Q: The target is the molybdate transport system regulatory protein from Desulfobaculum bizertense.

Target sequence: MGLPPLKVKLKVWLETGGEMAFGLGSASLLKEIDQNGSLAAAARELGMSYRAAWGRIKDIEAALGEKLLEKKGGNKSGYRLSPLGRKMLVAYTEWEEQVHAAALRLAREKFPVPVD

Starting binder: MITLKQFKKFVEKNADKLTDEQKTAIYNVFKDYADENGGKVGKDELLDALVADDEVYEGFDKILDDFELDFD

In silico complex, binder last:
């Protein structure tokens, strides 16, 4: 059979008080900030307004009670991830990967067709 | 890159939303960063700088969305 296999798709996130606290969008934003050193550049790369990106960071910080970004040192404006921000990005990335792998394993066990 | 002339026109276009003190604070941020780039500031650098100080952001918040439209 030359057809591509079915694919497992899922989204995972953490909530507090019934509200989103940290999910894929949160991790993507932190990753872009880490890569660009700028919240403005990260927002642009993700197709978000600056206000939306800034608001998401502030909402996560409020949910966690600690800063996710630090101002860069030296002569330029911009941001880097705080120690917490980096730990959250790494934790989410590893968690999502492991949840996806478990979901794939179970799908292959339960479904009588090829799944990737 | 944004020149002082371009930024001044933008701030004055939106001046009805700002106190004189807020305009001054916003201009001072622009001038501080422009000195390092021959009188110009990158859009991303300026955005990050204007949001970083709560007192400056109090004024800039009122014109942020217009800024993104005008310098898109």
């Amino acid at each position: 059979m030359g057809l591509p296999p079915l694919k497992v798709k899922l989204k995972v996130w953490l909530e507090t008080g019934g509200e989103m606290a940290f999910g894929l969008g949160s991790a993507s934003l932190l990753k872009e900030i880490d890569q660009n050193g700028s919240l403005a550049a990260a927002a642009r790369e993700l197709g978000m307004s600056y206000r939306a990106a800034w608001g998401r960071i502030k909402d996560i910080e409020a949910a966690l009670g600690e800063k996710l970004l630090e101002k860069k040192g030296g002569n330029k404006s911009g941001y880097r991830l705080s120690p917490l921000g980096r730990k959250m990005l790494v934790a989410y990335t590893e968690w999502e990967e492991q949840v996806h792998a478990a979901a794939l394993r179970l799908a292959r066990e339960k479904f009588p067709v090829p799944v990737d | 890159m944004i020149t002082l002339k371009q930024f001044k026109k933008f701030v004055e276009k939106n001046a009805d939303k700002l106190t004189d003190e807020q305009k001054t604070a916003i201009y001072n941020v622009f001038k501080d960063y422009a000195d390092e780039n021959g009188g110009k500031v990158g859009k991303d650098e300026l955005l990050d700088a204007l949001v970083a100080d709560d007192e400056v952001y109090e004024g800039f918040d009122k014109i942020l969305d217009d800024f993104e439209l005008d310098f898109d």

A: Every structure and outcome discussed here is a computed prediction, not a measurement.

Q: How does a mutant with E36S, D61G and E68D fare? The binder's loop residue E36 grazes target N75. On binder helix 4, D61 makes a salt bridge and a backbone hydrogen bond with target R51, while E68 lies against target S49 and Y50, hydrogen-bonding to the Y50 backbone.

A: It ranks worse than the start and has no reliable placement. Glycine gives up the charge pairing and can loosen a helix, and aspartate may be too short to replace E68, but the effects cannot be separated.

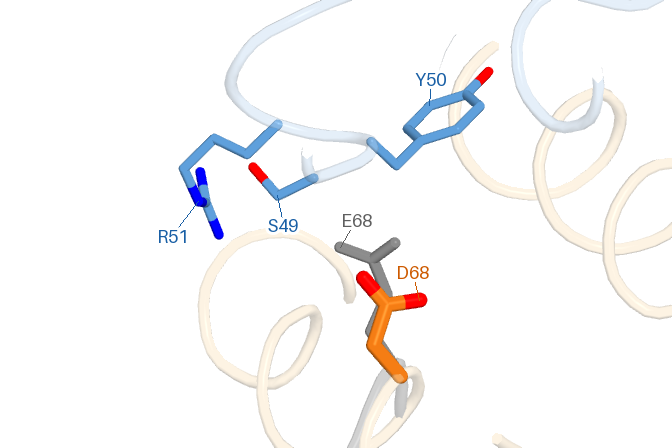
E68D near target S49, Y50 and R51, with the mutant laid onto the earlier pose (old side chain gray, new one orange, target residues blue). Each close-up shows one of several predicted models, with close polar atoms joined by dashes; the text follows the consensus of the predictions, so the two can differ.

Q: What about N14H? This binder helix 1 position has no steady contact with the target.

A: This ranks better and becomes the running best. Histidine makes no lasting contact either, so the interface does not explain the gain.

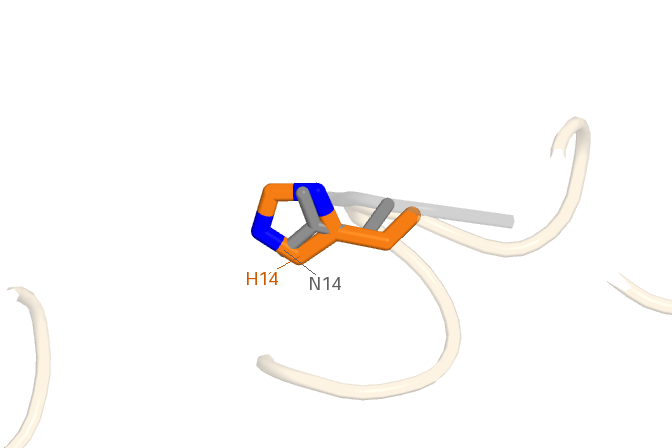
N14H, with no target residue close enough to draw.

Q: Next come E36N, E45G, D61S and E68Y. Binder E45, on helix 3, touches target S77 and shares a backbone hydrogen bond with it. The others still meet target N75, R51 and S49/Y50, respectively.

A: The mutant ranks far worse, and its position on the target is uncertain. Removing four acidic side chains beside a site rich in arginine and lysine may weaken electrostatic attraction.

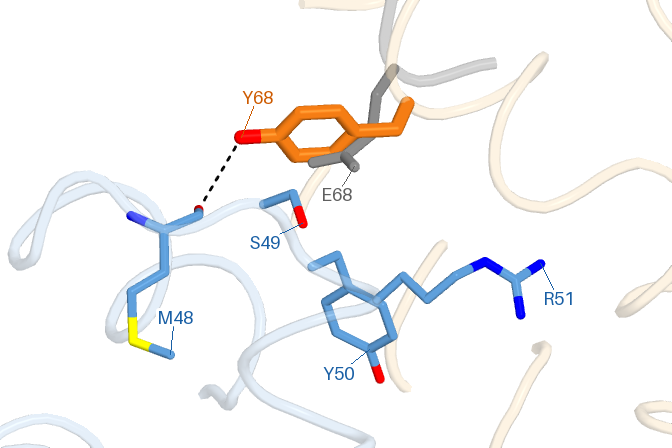
E68Y beside target M48, S49, Y50 and R51.

Q: And Y33F, D44Q and D65E? Y33, on binder helix 2, rests against target S77. Binder D44 touches target A40 and A41 and forms a salt bridge with R44; binder D65 forms one with target R51.

A: Far worse, with no dependable pose. Glutamine cannot keep the salt bridge to R44, a plausible cost, though the lost tyrosine hydroxyl or the longer acid at 65 could also matter.

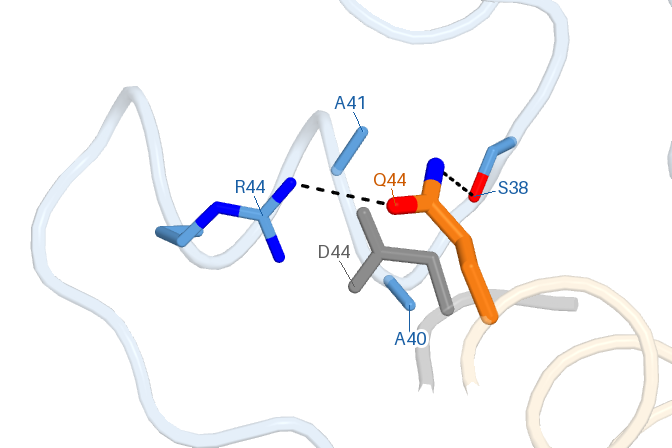
D44Q beside target S38, A40, A41 and R44.

Q: What does D48V do alone? On binder helix 3, D48 hydrogen-bonds to target S38, Y50 and the backbone of L39 and A40, and touches G78 and Y79.

A: That single mutation ranks far worse, leaving no convincing placement. A carboxylate suits this cluster of hydrogen-bond donors, whereas valine's side chain accepts no such bonds, so D48 is probably an anchor.

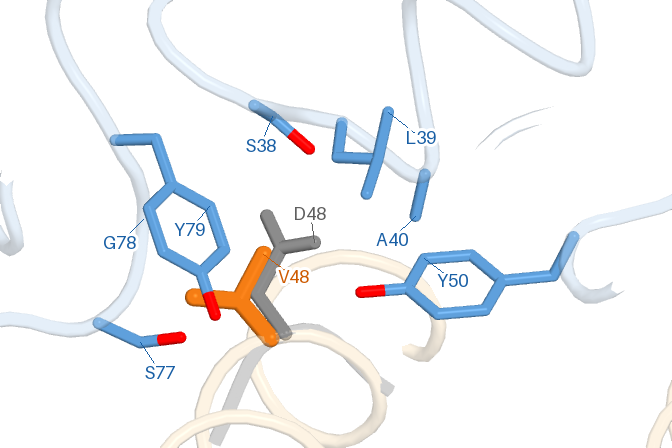
D48V, laid onto the earlier pose, among target S38, L39, A40, Y50, S77, G78 and Y79.

Q: How about I26M with D61F? I26, on binder helix 2, has no steady target contact, and binder D61 pairs with target R51.

A: The ranking is about level, so the running best stays. M26 stays off the target, while F61 keeps the backbone bond to R51 and reaches target W54. Elsewhere, binder D54 gains a salt bridge to target K71, and binder D48 loses some contacts. Aromatic packing may offset the lost charge pair at 61.

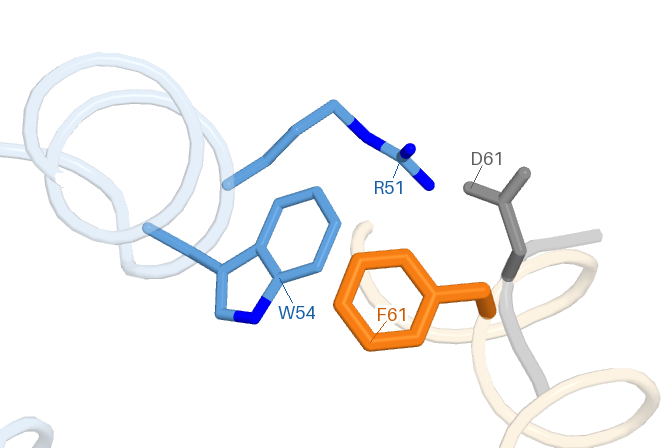
D61F beside target R51 and W54.

Q: Suppose D61Y comes with L64F. Binder D61 has its salt bridge to target R51, and L64, along the same helix, leans on target Y50.

A: The pair ranks far worse and cannot be placed with confidence. Since phenylalanine is tolerated at 61, the added hydroxyl there or crowding from a ring at 64 may be responsible.

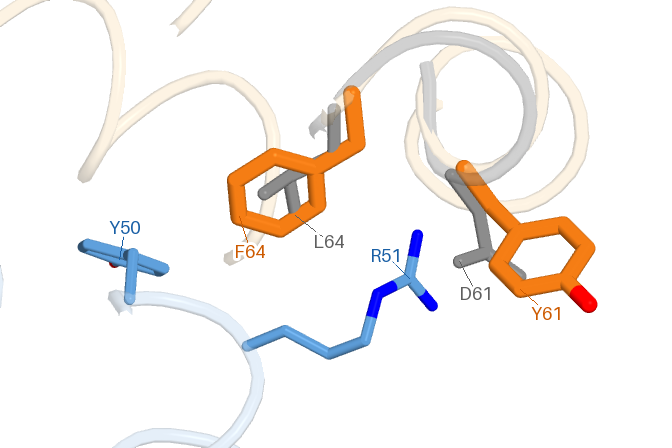
L64F and D61Y beside target Y50 and R51.

Q: What of E36L, L64W and E68T? Binder E36 brushes target N75, while binder L64 and E68 both contact target Y50, E68 through a hydrogen bond too.

A: This mutant also ranks far worse, without a trustworthy pose. Tryptophan may be too large beside Y50, and threonine probably cannot reach its backbone.

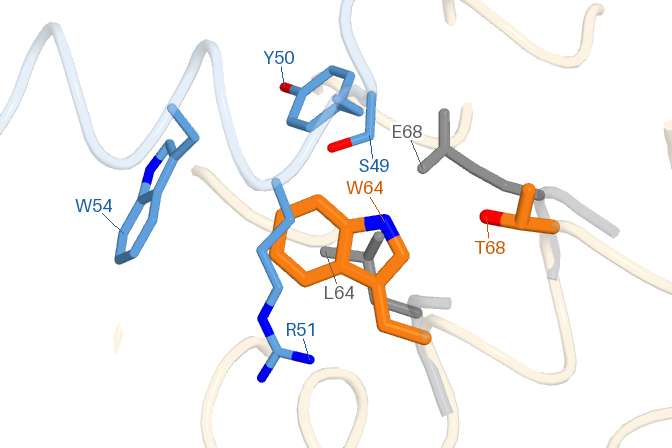
L64W and E68T near target S49, Y50, R51 and W54.

Q: Now take D35K, L47M, D61F and L64V. Binder D35, on helix 2, has no steady target contact, and L47, on helix 3, touches target A40 and Y50. Binder D61 and L64 meet target R51 and Y50.

A: Together they rank better, and all four enter the running best. K35 stays off the target, M47 and V64 keep their predecessors' contacts, and F61 nestles against target Y50, R51 and W54. A smaller residue at 64 might help the ring settle, but no mutation can be credited alone.

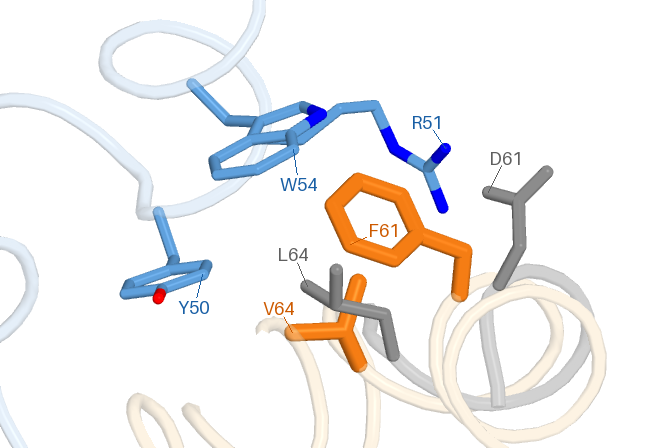
D61F and L64V beside target Y50, R51 and W54.

Q: What happens with D44Y, V64W and D65W? Binder D44 and D65 form salt bridges with target R44 and R51, and binder V64 touches target Y50.

A: The result ranks far worse, with no settled binding position. Large rings replace both charge partners and put bulk beside Y50 again; either change could be costly.

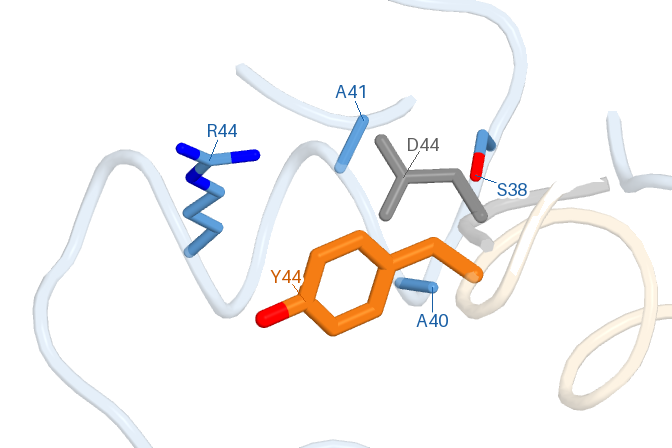
D44Y beside target S38, A40, A41 and R44.

Q: And A15S with D53N? Neither binder residue, in helix 1 and the loop after helix 3 respectively, steadily touches the target.

A: The mutant ranks better, so both are carried forward. The new residues also stay off the target, and binder V51 loses contact with target W54. The contacts offer no explanation.

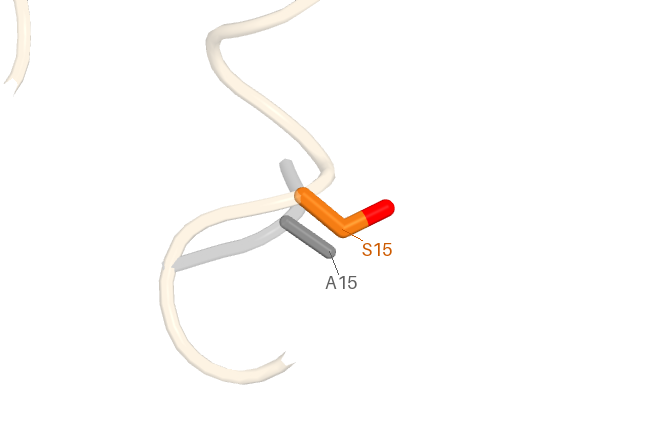
A15S, with no target residue near enough to show.

Q: Consider E36S, M47I, A52W and F61K. Binder E36 now hydrogen-bonds to target N75, and M47 touches target A40 and Y50. Binder A52, on helix 3, touches target K71 with a backbone hydrogen bond, and F61 lies against target Y50, R51 and W54.

A: It ranks far worse. I47 keeps its contacts and W52 spreads over target E70, K71 and Y79, but S36 lets go of N75, K61 retains only the backbone bond to R51, and binder D48 loses its hydrogen bond to Y50. Those losses, plus a positive charge beside R51, likely outweigh the additions.

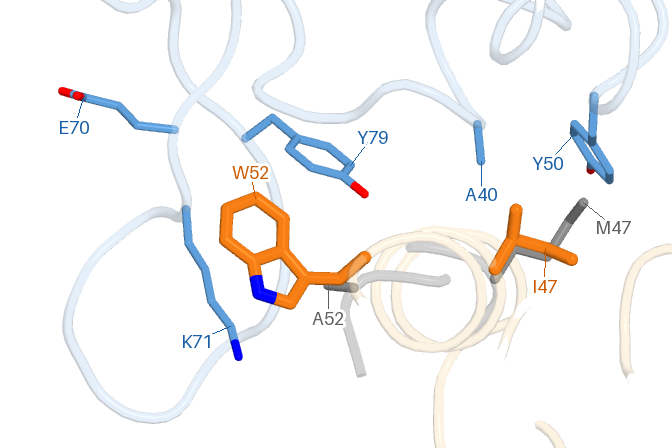
A52W and M47I beside target A40, Y50, E70, K71 and Y79.

Q: How do E36Q, E45H, A49I and A52L fare? Binder E36 bonds to target N75, E45 and A49 share backbone hydrogen bonds with target S77, and A52 shares one with target K71.

A: They rank far worse, and the pose is unresolved. Larger side chains at 49 and 52 may block the close approach those bonds need, though two acids also disappear.

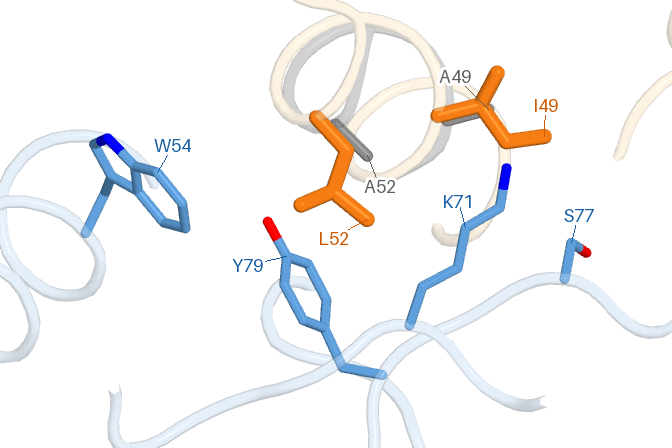
A52L and A49I near target W54, K71, S77 and Y79.

Q: What about Y33L alone? Binder Y33 lies against target K76 and S77.

A: It ranks worse. Leucine only skims S77 and misses K76, although binder V51 regains target W54. The longer, flatter tyrosine seems to cover this target loop better.

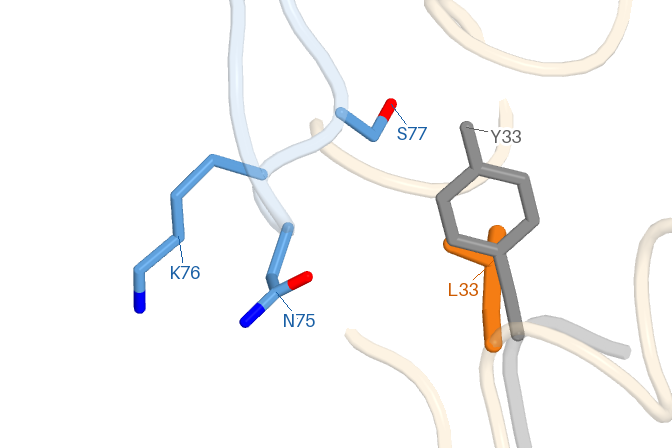
Y33L beside target N75, K76 and S77.

Q: And V56A, V64I and D66E, all on binder helix 4? Only V64 has a steady target contact, with Y50.

A: This ranks better and becomes the running best. I64 still touches Y50, binder F61 no longer does, and A56 and E66 stay off the target. Isoleucine may fit more snugly, or alanine and glutamate may stabilize the helix.

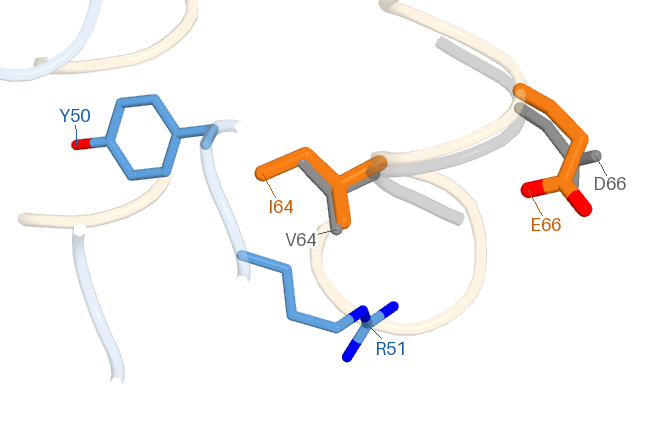
V64I and D66E near target Y50 and R51.

Q: What comes of E45N, F61Y, D65P and E68L? Binder E45 meets target S77, F61 touches target R51 and W54, D65 pairs with R51, and E68 bonds to the backbone of target Y50.

A: The mutant ranks far worse and lacks a credible pose. Proline removes a salt bridge and probably distorts helix 4, while leucine cannot replace the E68 hydrogen bond. Neither effect is isolated.

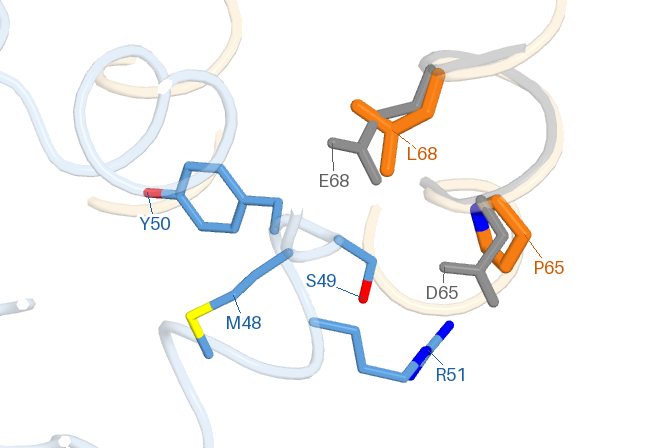
E68L and D65P, laid onto the earlier pose, near target M48, S49, Y50 and R51.

Q: Which design is best overall?

A: The one carrying N14H, A15S, D35K, L47M, D53N, V56A, D61F, L64I and D66E relative to the start. It ranks far better than the starting binder, with a confidently predicted interface.

Final binder: MITLKQFKKFVEKHSDKLTDEQKTAIYNVFKDYAKENGGKVGKDELMDALVANDEAYEGFFKIIDEFELDFD

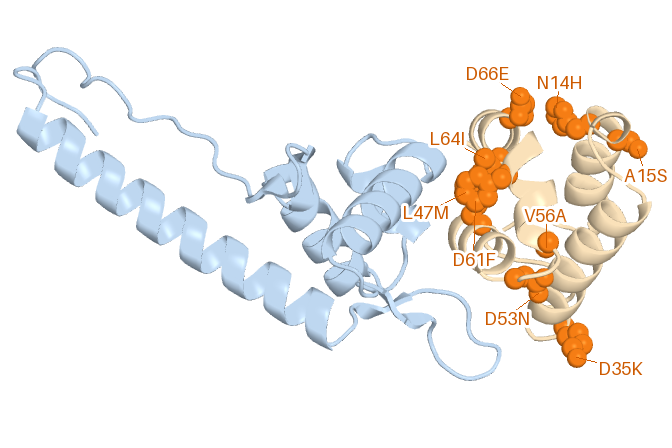
The final complex, with the target pale blue, the binder pale orange and side chains that differ from the start as orange spheres.

Q: What does this target want from a binder?

A: The predictions favor an interface carried by binder helices 3 and 4. Single mutations give the clearest support to aspartate at 48, for the donors around target S38 and Y50, and to tyrosine over leucine at 33, beside target S77.

Combined mutations suggest keeping binder D44 and D65 opposite target R44 and R51, E68 at the Y50 backbone, and E45 and small alanines at 49 and 52 along target S77 and K71. Around target Y50 and W54, the favored binder residues are hydrophobic: M47, V51, F61 and a medium-sized aliphatic residue at 64.

The predictions disfavor stripping those acids, rings at 64, bulk at 49 or 52, tyrosine or lysine at 61, and proline within helix 4, though these changes appear only alongside others.